Side-chain replacements in a minibinder against a Bacteroides HEAT repeat domain-containing protein

Target sequence: MEYKSEMKFLLDEIEQTKQQNVARLIDLILNSDDPKVSHEAAFLLVDNFRDERIEDCLISIINDPRWKNRNGTFLFLLGEYTNSSKYLYYLIELIFNNLDDGEIFMGAYGMIIDMQVPLDEKEIHRAIKFLKNEEKKAKKESNKRKKKITDSLLNYLEGQIDICEFYKQFG

Starting binder, 79 residues: RRRRRRRRFDDDDDFDFDDLDEFEQDFVYYAEKLLSPDDPDDPDFDEAIESFLEFLSEADPDQRAEYRELYRQILRRRL

Predicted starting complex, target first:
């Protein structure tokens, strides 16, 4: 009984220390006025912890106007943290809302191709619907950048549909 | 594929882009065009997008891991 109480105490302390460190790093990411501190804190957070708050923190800062045109580190780190295809539509929409932002393009496109296969089929269908609309806009606007990215993503996702069908048939 | 050298994962400022092979140099060239464009309407920006799309479409998982690590180093140096 005595040693079981010690083990429970140690486990509780470990968890409390984790919670404090994660909360402190998130505070540094979101609230520091020094970009270097925010970036270093984000690397430390993603490299050392698994916590349900990390994804929300990264998404929040990626979308923060203060970080526009310099949020590539946080997007890269989101891709280091998770390969979940639940972000497929979000990342594609992010690219097309920020076609002039190379940090977003590199981070989001790179993350998409590294997602865990098979991709979430609902995300694929939602993304294809969006991309077909962007394809129409690209032709109407004669937008070569939008067309090239759309063609690439549609081609990729059509292949991913075939993989989803394979897993349904044999999995 | 060989294990990466330990110093490529160090946090120091001694990361030397001159030590990169030609393949890695091409990646850095296009990454820099995307990350710090003088003008995103410049044809060089669109060329970099096309090159990046080709890099990733042709890369196997080991090459993508190398690109990811190189990109990590690029991002850390920009701070």

The site lay mostly on target helices, where Phe76, Phe105, Met106, Tyr109 and Ile113 formed a hydrophobic surface bordered by charged residues. The binder covered it with its second, third and fourth helices. All structures and outcomes here were computed, and none has been tested experimentally. Each variant was built on and compared with the reference, the best design up to that point.

The replacements F45V and L56F left predicted affinity about the same. Binder Val45 lost the phenylalanine's contacts with target Asp100 and Gly102 and only grazed Arg145, while binder Phe56 kept target Tyr109 and Ile113 and added Gly110. The two effects may have offset each other.

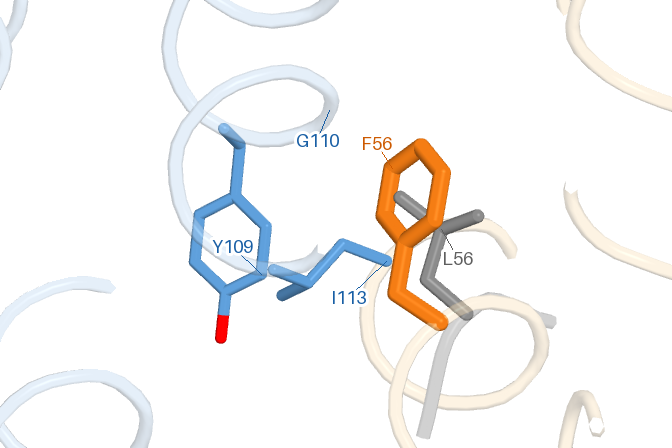
L56F beside target Tyr109, Gly110 and Ile113, with the old side chain in gray, the new one in orange and target residues in blue. In every panel, a dashed line is a polar contact in that particular model; some don't hold up in repeat predictions, and the text doesn't count them.

Combining F45V, Y71R and R76A gave a large predicted loss. Binder Arg71 formed a salt bridge with target Asp114, but placed a charge against Phe76 and Met106, which was probably unfavorable. Binder Ala76 gave up both the salt bridge to target Glu40 and the packing against Phe43, and position 45 again lost most of its contact.

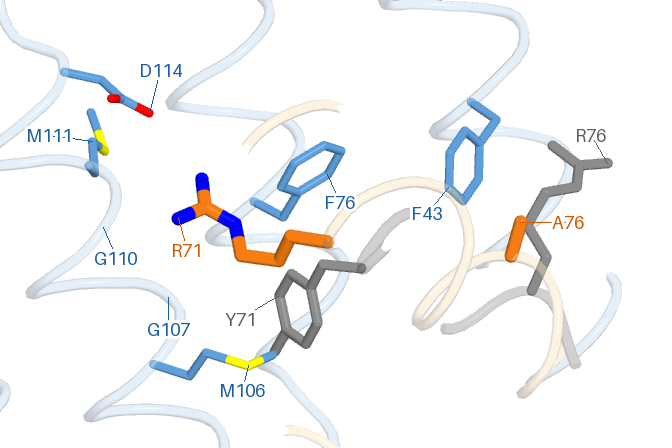
Y71R and R76A with target Phe43, Phe76, Met106 and Asp114.

With L35F and L53D, predicted binding was weaker. Binder Phe35 kept the leucine's partners. Binder Asp53 made hydrogen bonds to target Tyr109 and Ser152 but left Phe105 and Lys148, and those bonds may not have repaid the cost of partly burying a carboxylate.

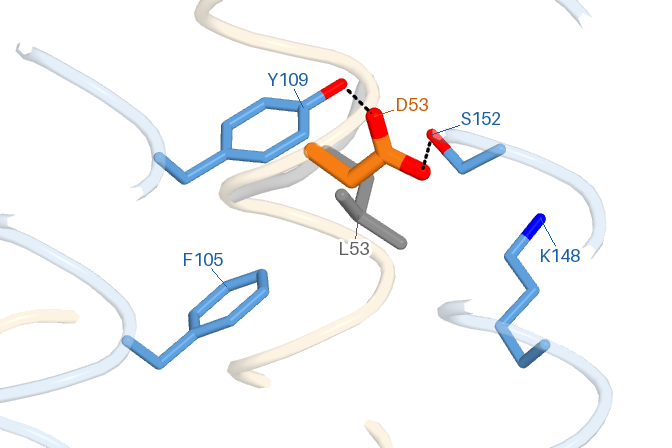
L53D with target Phe105, Tyr109, Lys148 and Ser152.

The variant carrying L56M and L75Y had lower predicted affinity. Binder Met56 touched the same residues as before, whereas Tyr75 traded target Phe76 for Thr73 and a hydrogen bond to Glu103. Binder Arg68 also lost its salt bridge to target Asp114. Reduced coverage of target Phe76 was one plausible cause.

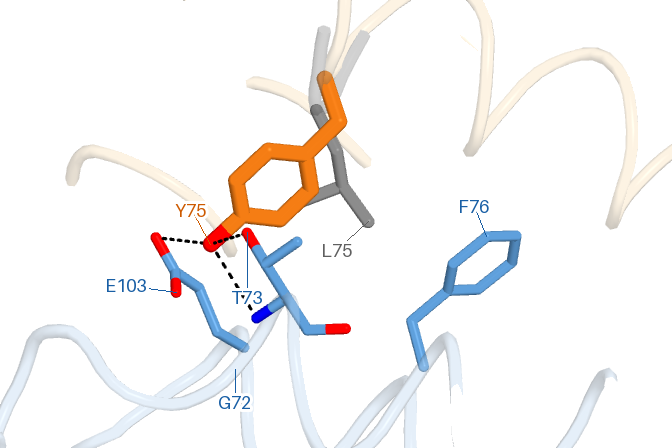
L75Y with target Gly72, Thr73, Phe76 and Glu103.

Together, F52Y, R64Q and R68M made little difference to the modelled interaction. Binder Tyr52 added contact with target Tyr109 and a hydrogen bond to the Met106 backbone, while the arginines' salt bridges to target Glu80 and Asp114 disappeared. Either those bridges contributed little or the tyrosine compensated.

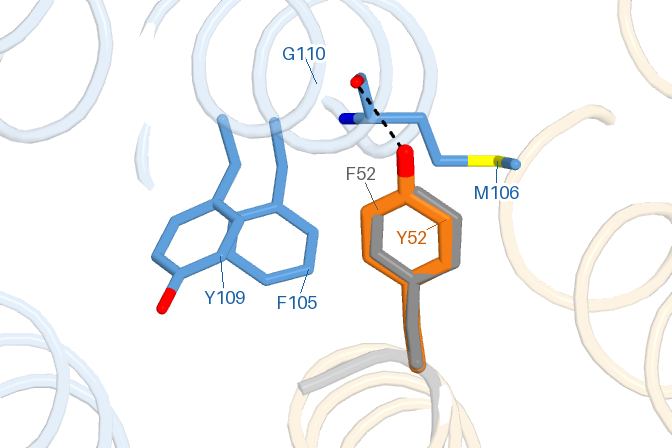
F52Y with target Phe105, Met106 and Tyr109.

L34F with R76K produced a predicted loss. Binder Phe34 reached target Gly102, but its neighbor Leu35 came away from target Met106. At binder position 76, the shorter lysine still lay against target Phe43 but no longer paired with Glu40. Either change could have been responsible.

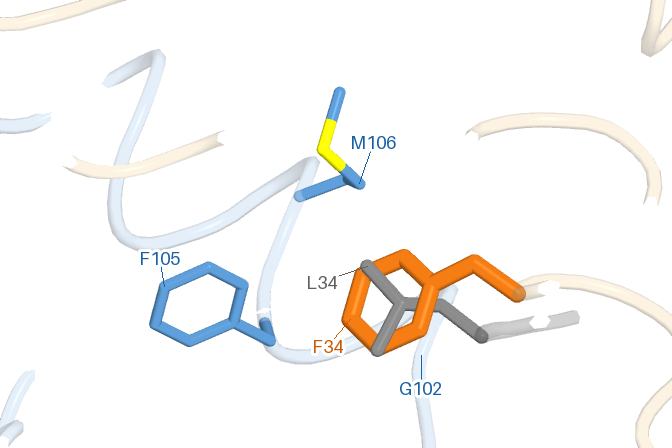
L34F with target Gly102, Phe105 and Met106.

After P40Y, R68H and L79M, predicted binding was essentially unchanged. Binder Tyr40 reproduced the proline's contacts, and His68 had a hydrogen bond to target Glu80 in place of the arginine's salt bridges. Binder Met79 extended from target His39 to Glu40 and Phe43, without net benefit to the variant.

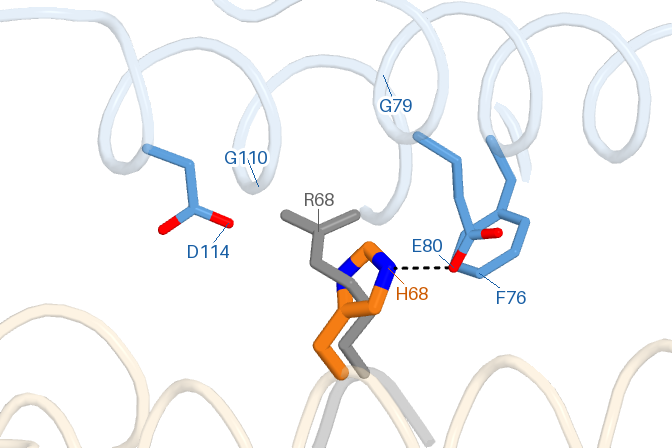
R68H with target Phe76, Glu80 and Asp114.

The set L35F, R68Y and Y71F weakened the modelled interaction. Binder Phe35 retained its partners, Tyr68 hydrogen-bonded to the backbone of target Gly110, and binder Phe71 added target Gly107. Salt bridges from binder positions 64 and 68 were lost, but their removal had been tolerated earlier, so the contacts did not clearly explain the result.

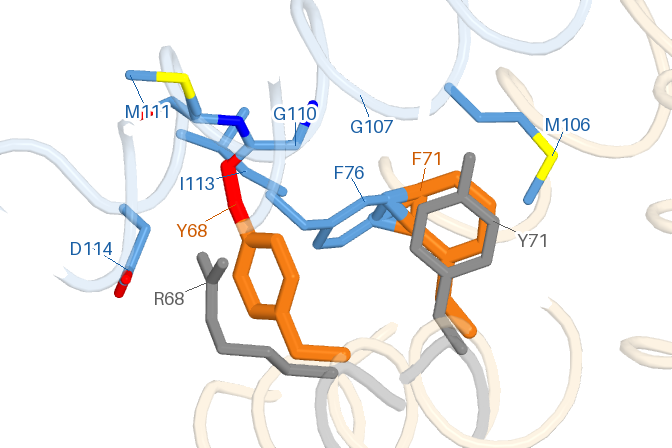
R68Y and Y71F with target Phe76, Met106, Gly107, Gly110 and Asp114.

L34I, Y71L and L79Q brought neither a predicted gain nor a loss. Binder Ile34 added target Gly102, and binder Gln79 made hydrogen bonds to target His39 and Thr73. Binder Leu71 still rested on target Phe76 and Met106, suggesting that a nonpolar side chain could serve there without a ring.

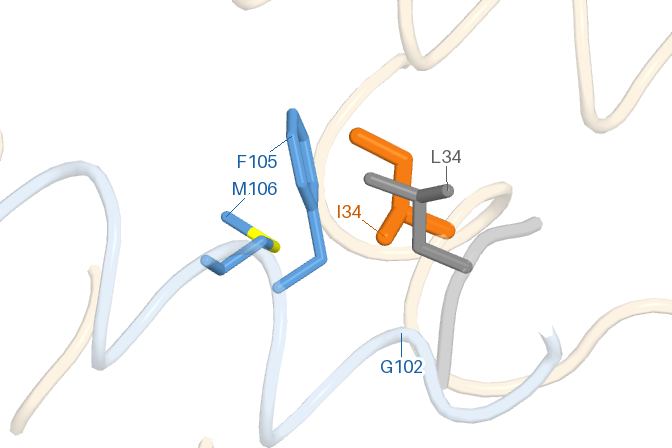
L34I with target Gly102, Phe105 and Met106.

With R1P, Y71F and R72G, predicted affinity was higher, and this variant became the reference. Binder position 1 stayed off the interface, Phe71 added target Gly107, and binder Gly72 gave up target Phe43, the salt bridge to Asp47 and most contact with Phe76. The unedited binder Tyr67 now packed against target Met106 and Gly110 and hydrogen-bonded to the Met106 backbone. The fourth helix may have settled more favorably, although no single replacement could be credited.

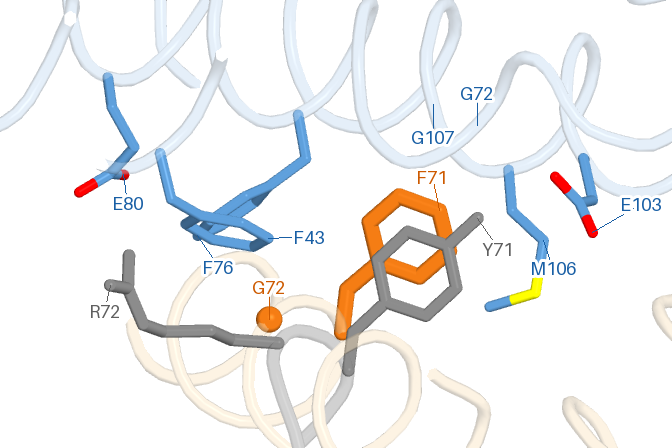
Y71F and R72G with target Phe43, Phe76, Met106 and Gly107.

Adding L53W and Y67F to this reference left predicted binding similar. Binder Trp53 left target Phe105, Lys148 and Ile149 for Ile112, Ile113, Leu153 and Tyr156. Lacking the hydroxyl, binder Phe67 lost its hydrogen bond and touched only target Met106. The new packing may have balanced these losses.

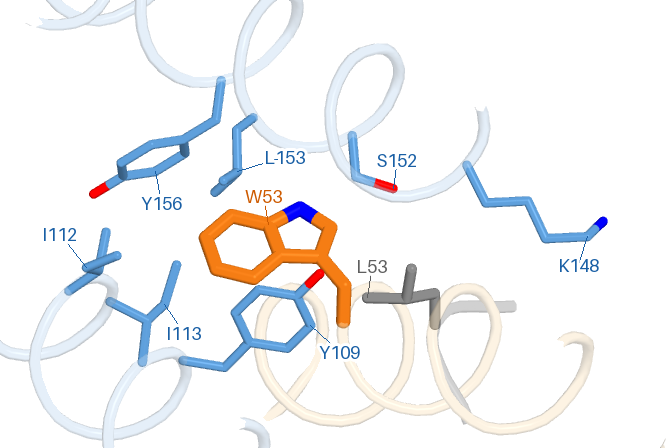
L53W with target Tyr109, Ile112, Ile113, Leu153 and Tyr156.

L35I and F52I had no clear effect on predicted affinity. Binder Ile52 still covered target Phe105 and Met106, so an aliphatic side chain appeared adequate there. Binder Ile35 and Tyr67 both lost contact with target Met106, while binder Leu56 regained target Ile113.

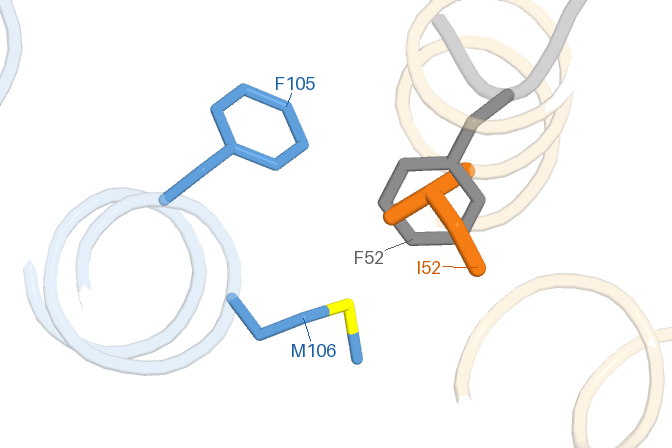
F52I with target Phe105 and Met106.

The pair L75Q and R76Q left the modelled interaction about as strong as before. Binder Gln75 kept target Gly72 and Phe76 and added hydrogen bonding to Thr73. Binder Gln76 stayed on target Phe43. The arginine it replaced had no salt bridge to target Glu40 in this reference, which may explain why its charge was dispensable.

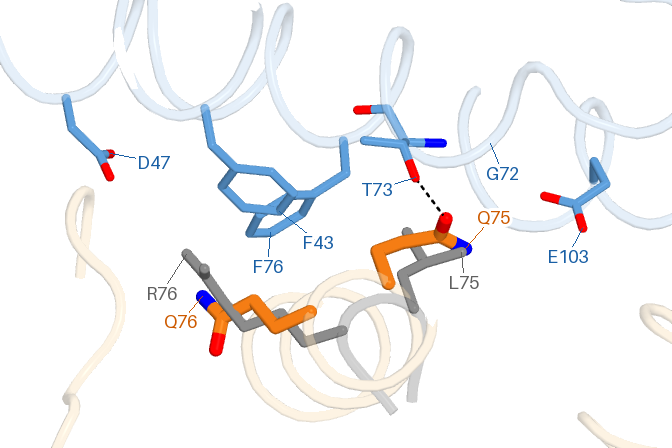
L75Q and R76Q with target Phe43, Gly72, Thr73 and Phe76.

A31G with Y67E made predicted binding much weaker. Binder Gly31 hardly reached target Met106, and binder Glu67 lost all of the tyrosine's contacts with target Met106, Gly110 and Ile113. A carboxylate was probably ill suited to this nonpolar patch near target Asp114, and glycine may also have destabilized the binder's second helix.

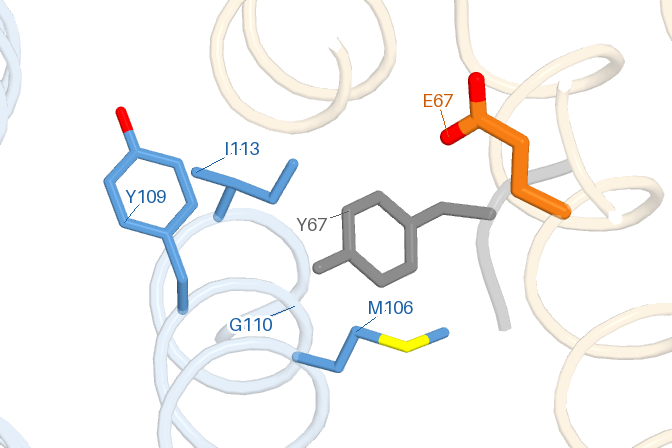
Y67E with target Met106, Tyr109, Gly110 and Ile113.

D42S and L79Q gave a predicted gain, and both were carried forward in the new reference. Binder Ser42, like the aspartate, only brushed target Arg145, and binder Gln79 kept target His39 while losing Phe43. These contacts did not account for the gain, and L79Q had earlier been part of a neutral variant.

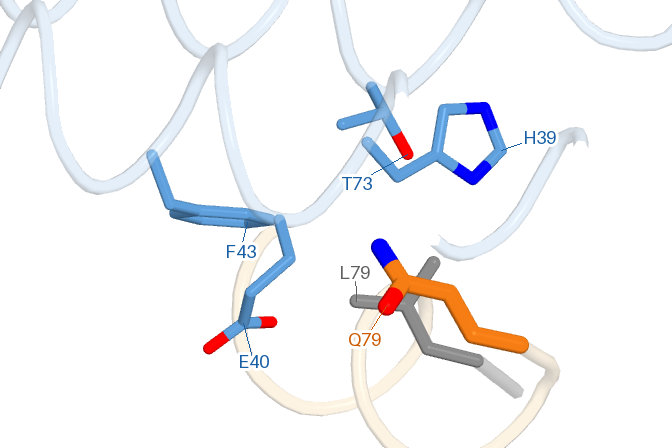
L79Q with target His39, Glu40, Phe43 and Thr73.

Introducing R4L, D16K and L53I lowered predicted affinity. Binder positions 4 and 16 had no lasting contact with the target before or after. Binder Ile53 lost target Lys148, binder Leu34 lost target Phe105, and binder Tyr67 lost target Gly110 and Ile113. The β-branched isoleucine may have shifted the packing, although effects of the other replacements could not be excluded.

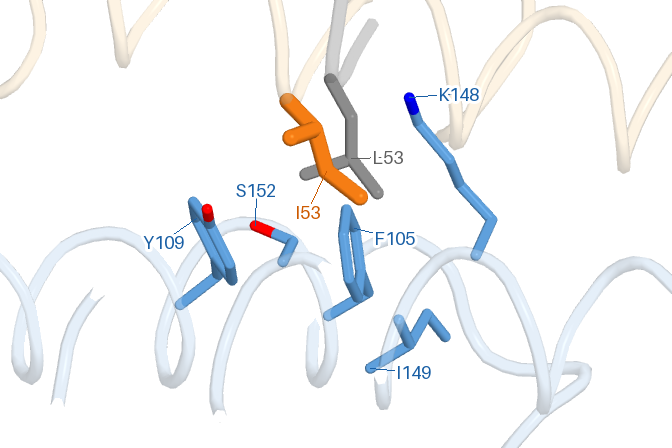
L53I with target Phe105, Tyr109, Lys148, Ile149 and Ser152.

With L35I and F45Q, the modelled interaction became weaker. Binder Ile35 retained target Glu103 and Met106, whereas binder Gln45 kept target Arg145 but lost Asp100. Since L35I had been tolerated in another variant, the polar replacement at position 45 seemed the likelier cause.

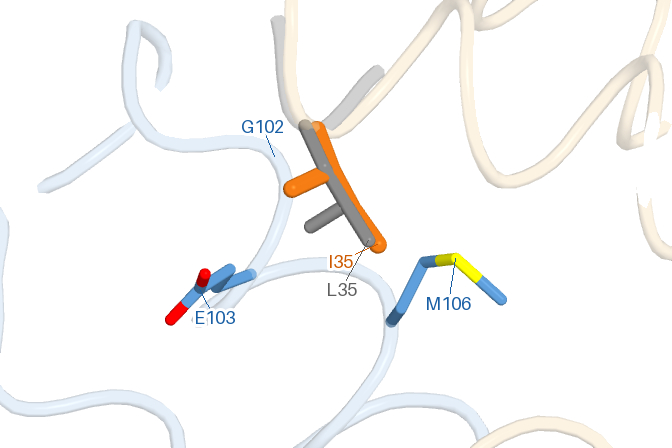
L35I with target Gly102, Glu103 and Met106.

The best design overall carried R1P, D42S, Y71F, R72G and L79Q. Its predicted binding was stronger than that of the starting binder, and its interface was modelled with confidence.

Final binder sequence: PRRRRRRRFDDDDDFDFDDLDEFEQDFVYYAEKLLSPDDPDSPDFDEAIESFLEFLSEADPDQRAEYRELFGQILRRRQ

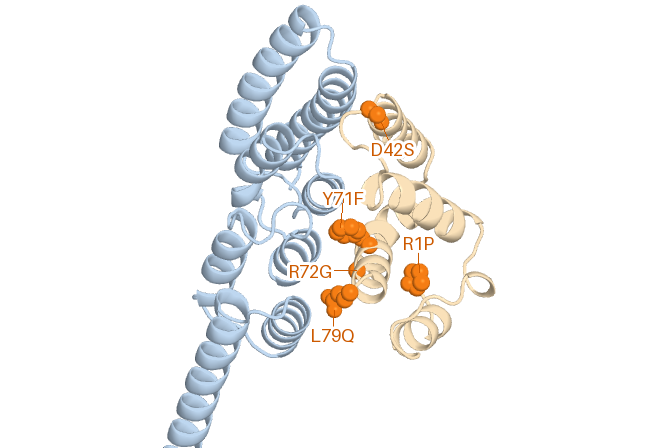
The whole final complex, with the target in pale blue, the binder in pale orange and side chains that differ from the start as orange spheres.

The predictions favored a binder that covers the target's hydrophobic surface with uncharged, mostly nonpolar side chains. Binder Phe27, Ala31, Leu34, Leu35, Phe52, Tyr67 and Phe71 surrounded target Met106. Binder Ile49, Leu53 and Leu56 covered the area of target Phe105 and Tyr109, and binder Phe71 and Leu75 lay on target Phe76. The preferred choices were an aromatic ring at binder position 67, phenylalanine at 45 and 71, and leucine at 53, with Ile52, Trp53, Leu71 and Gln75 tolerated. At the rim, binder Asp46 paired with target Arg145 and binder Arg68 with target Glu80 and Asp114, although the fourth helix's arginines were often replaceable. Because replacements were always made in groups, what to avoid is an inference: charges at binder positions 53, 67 and 71, bulky rings at 34, 35 and 75, glycine at 31, glutamine at 45 and isoleucine at 53 appeared only in variants with weaker predicted binding.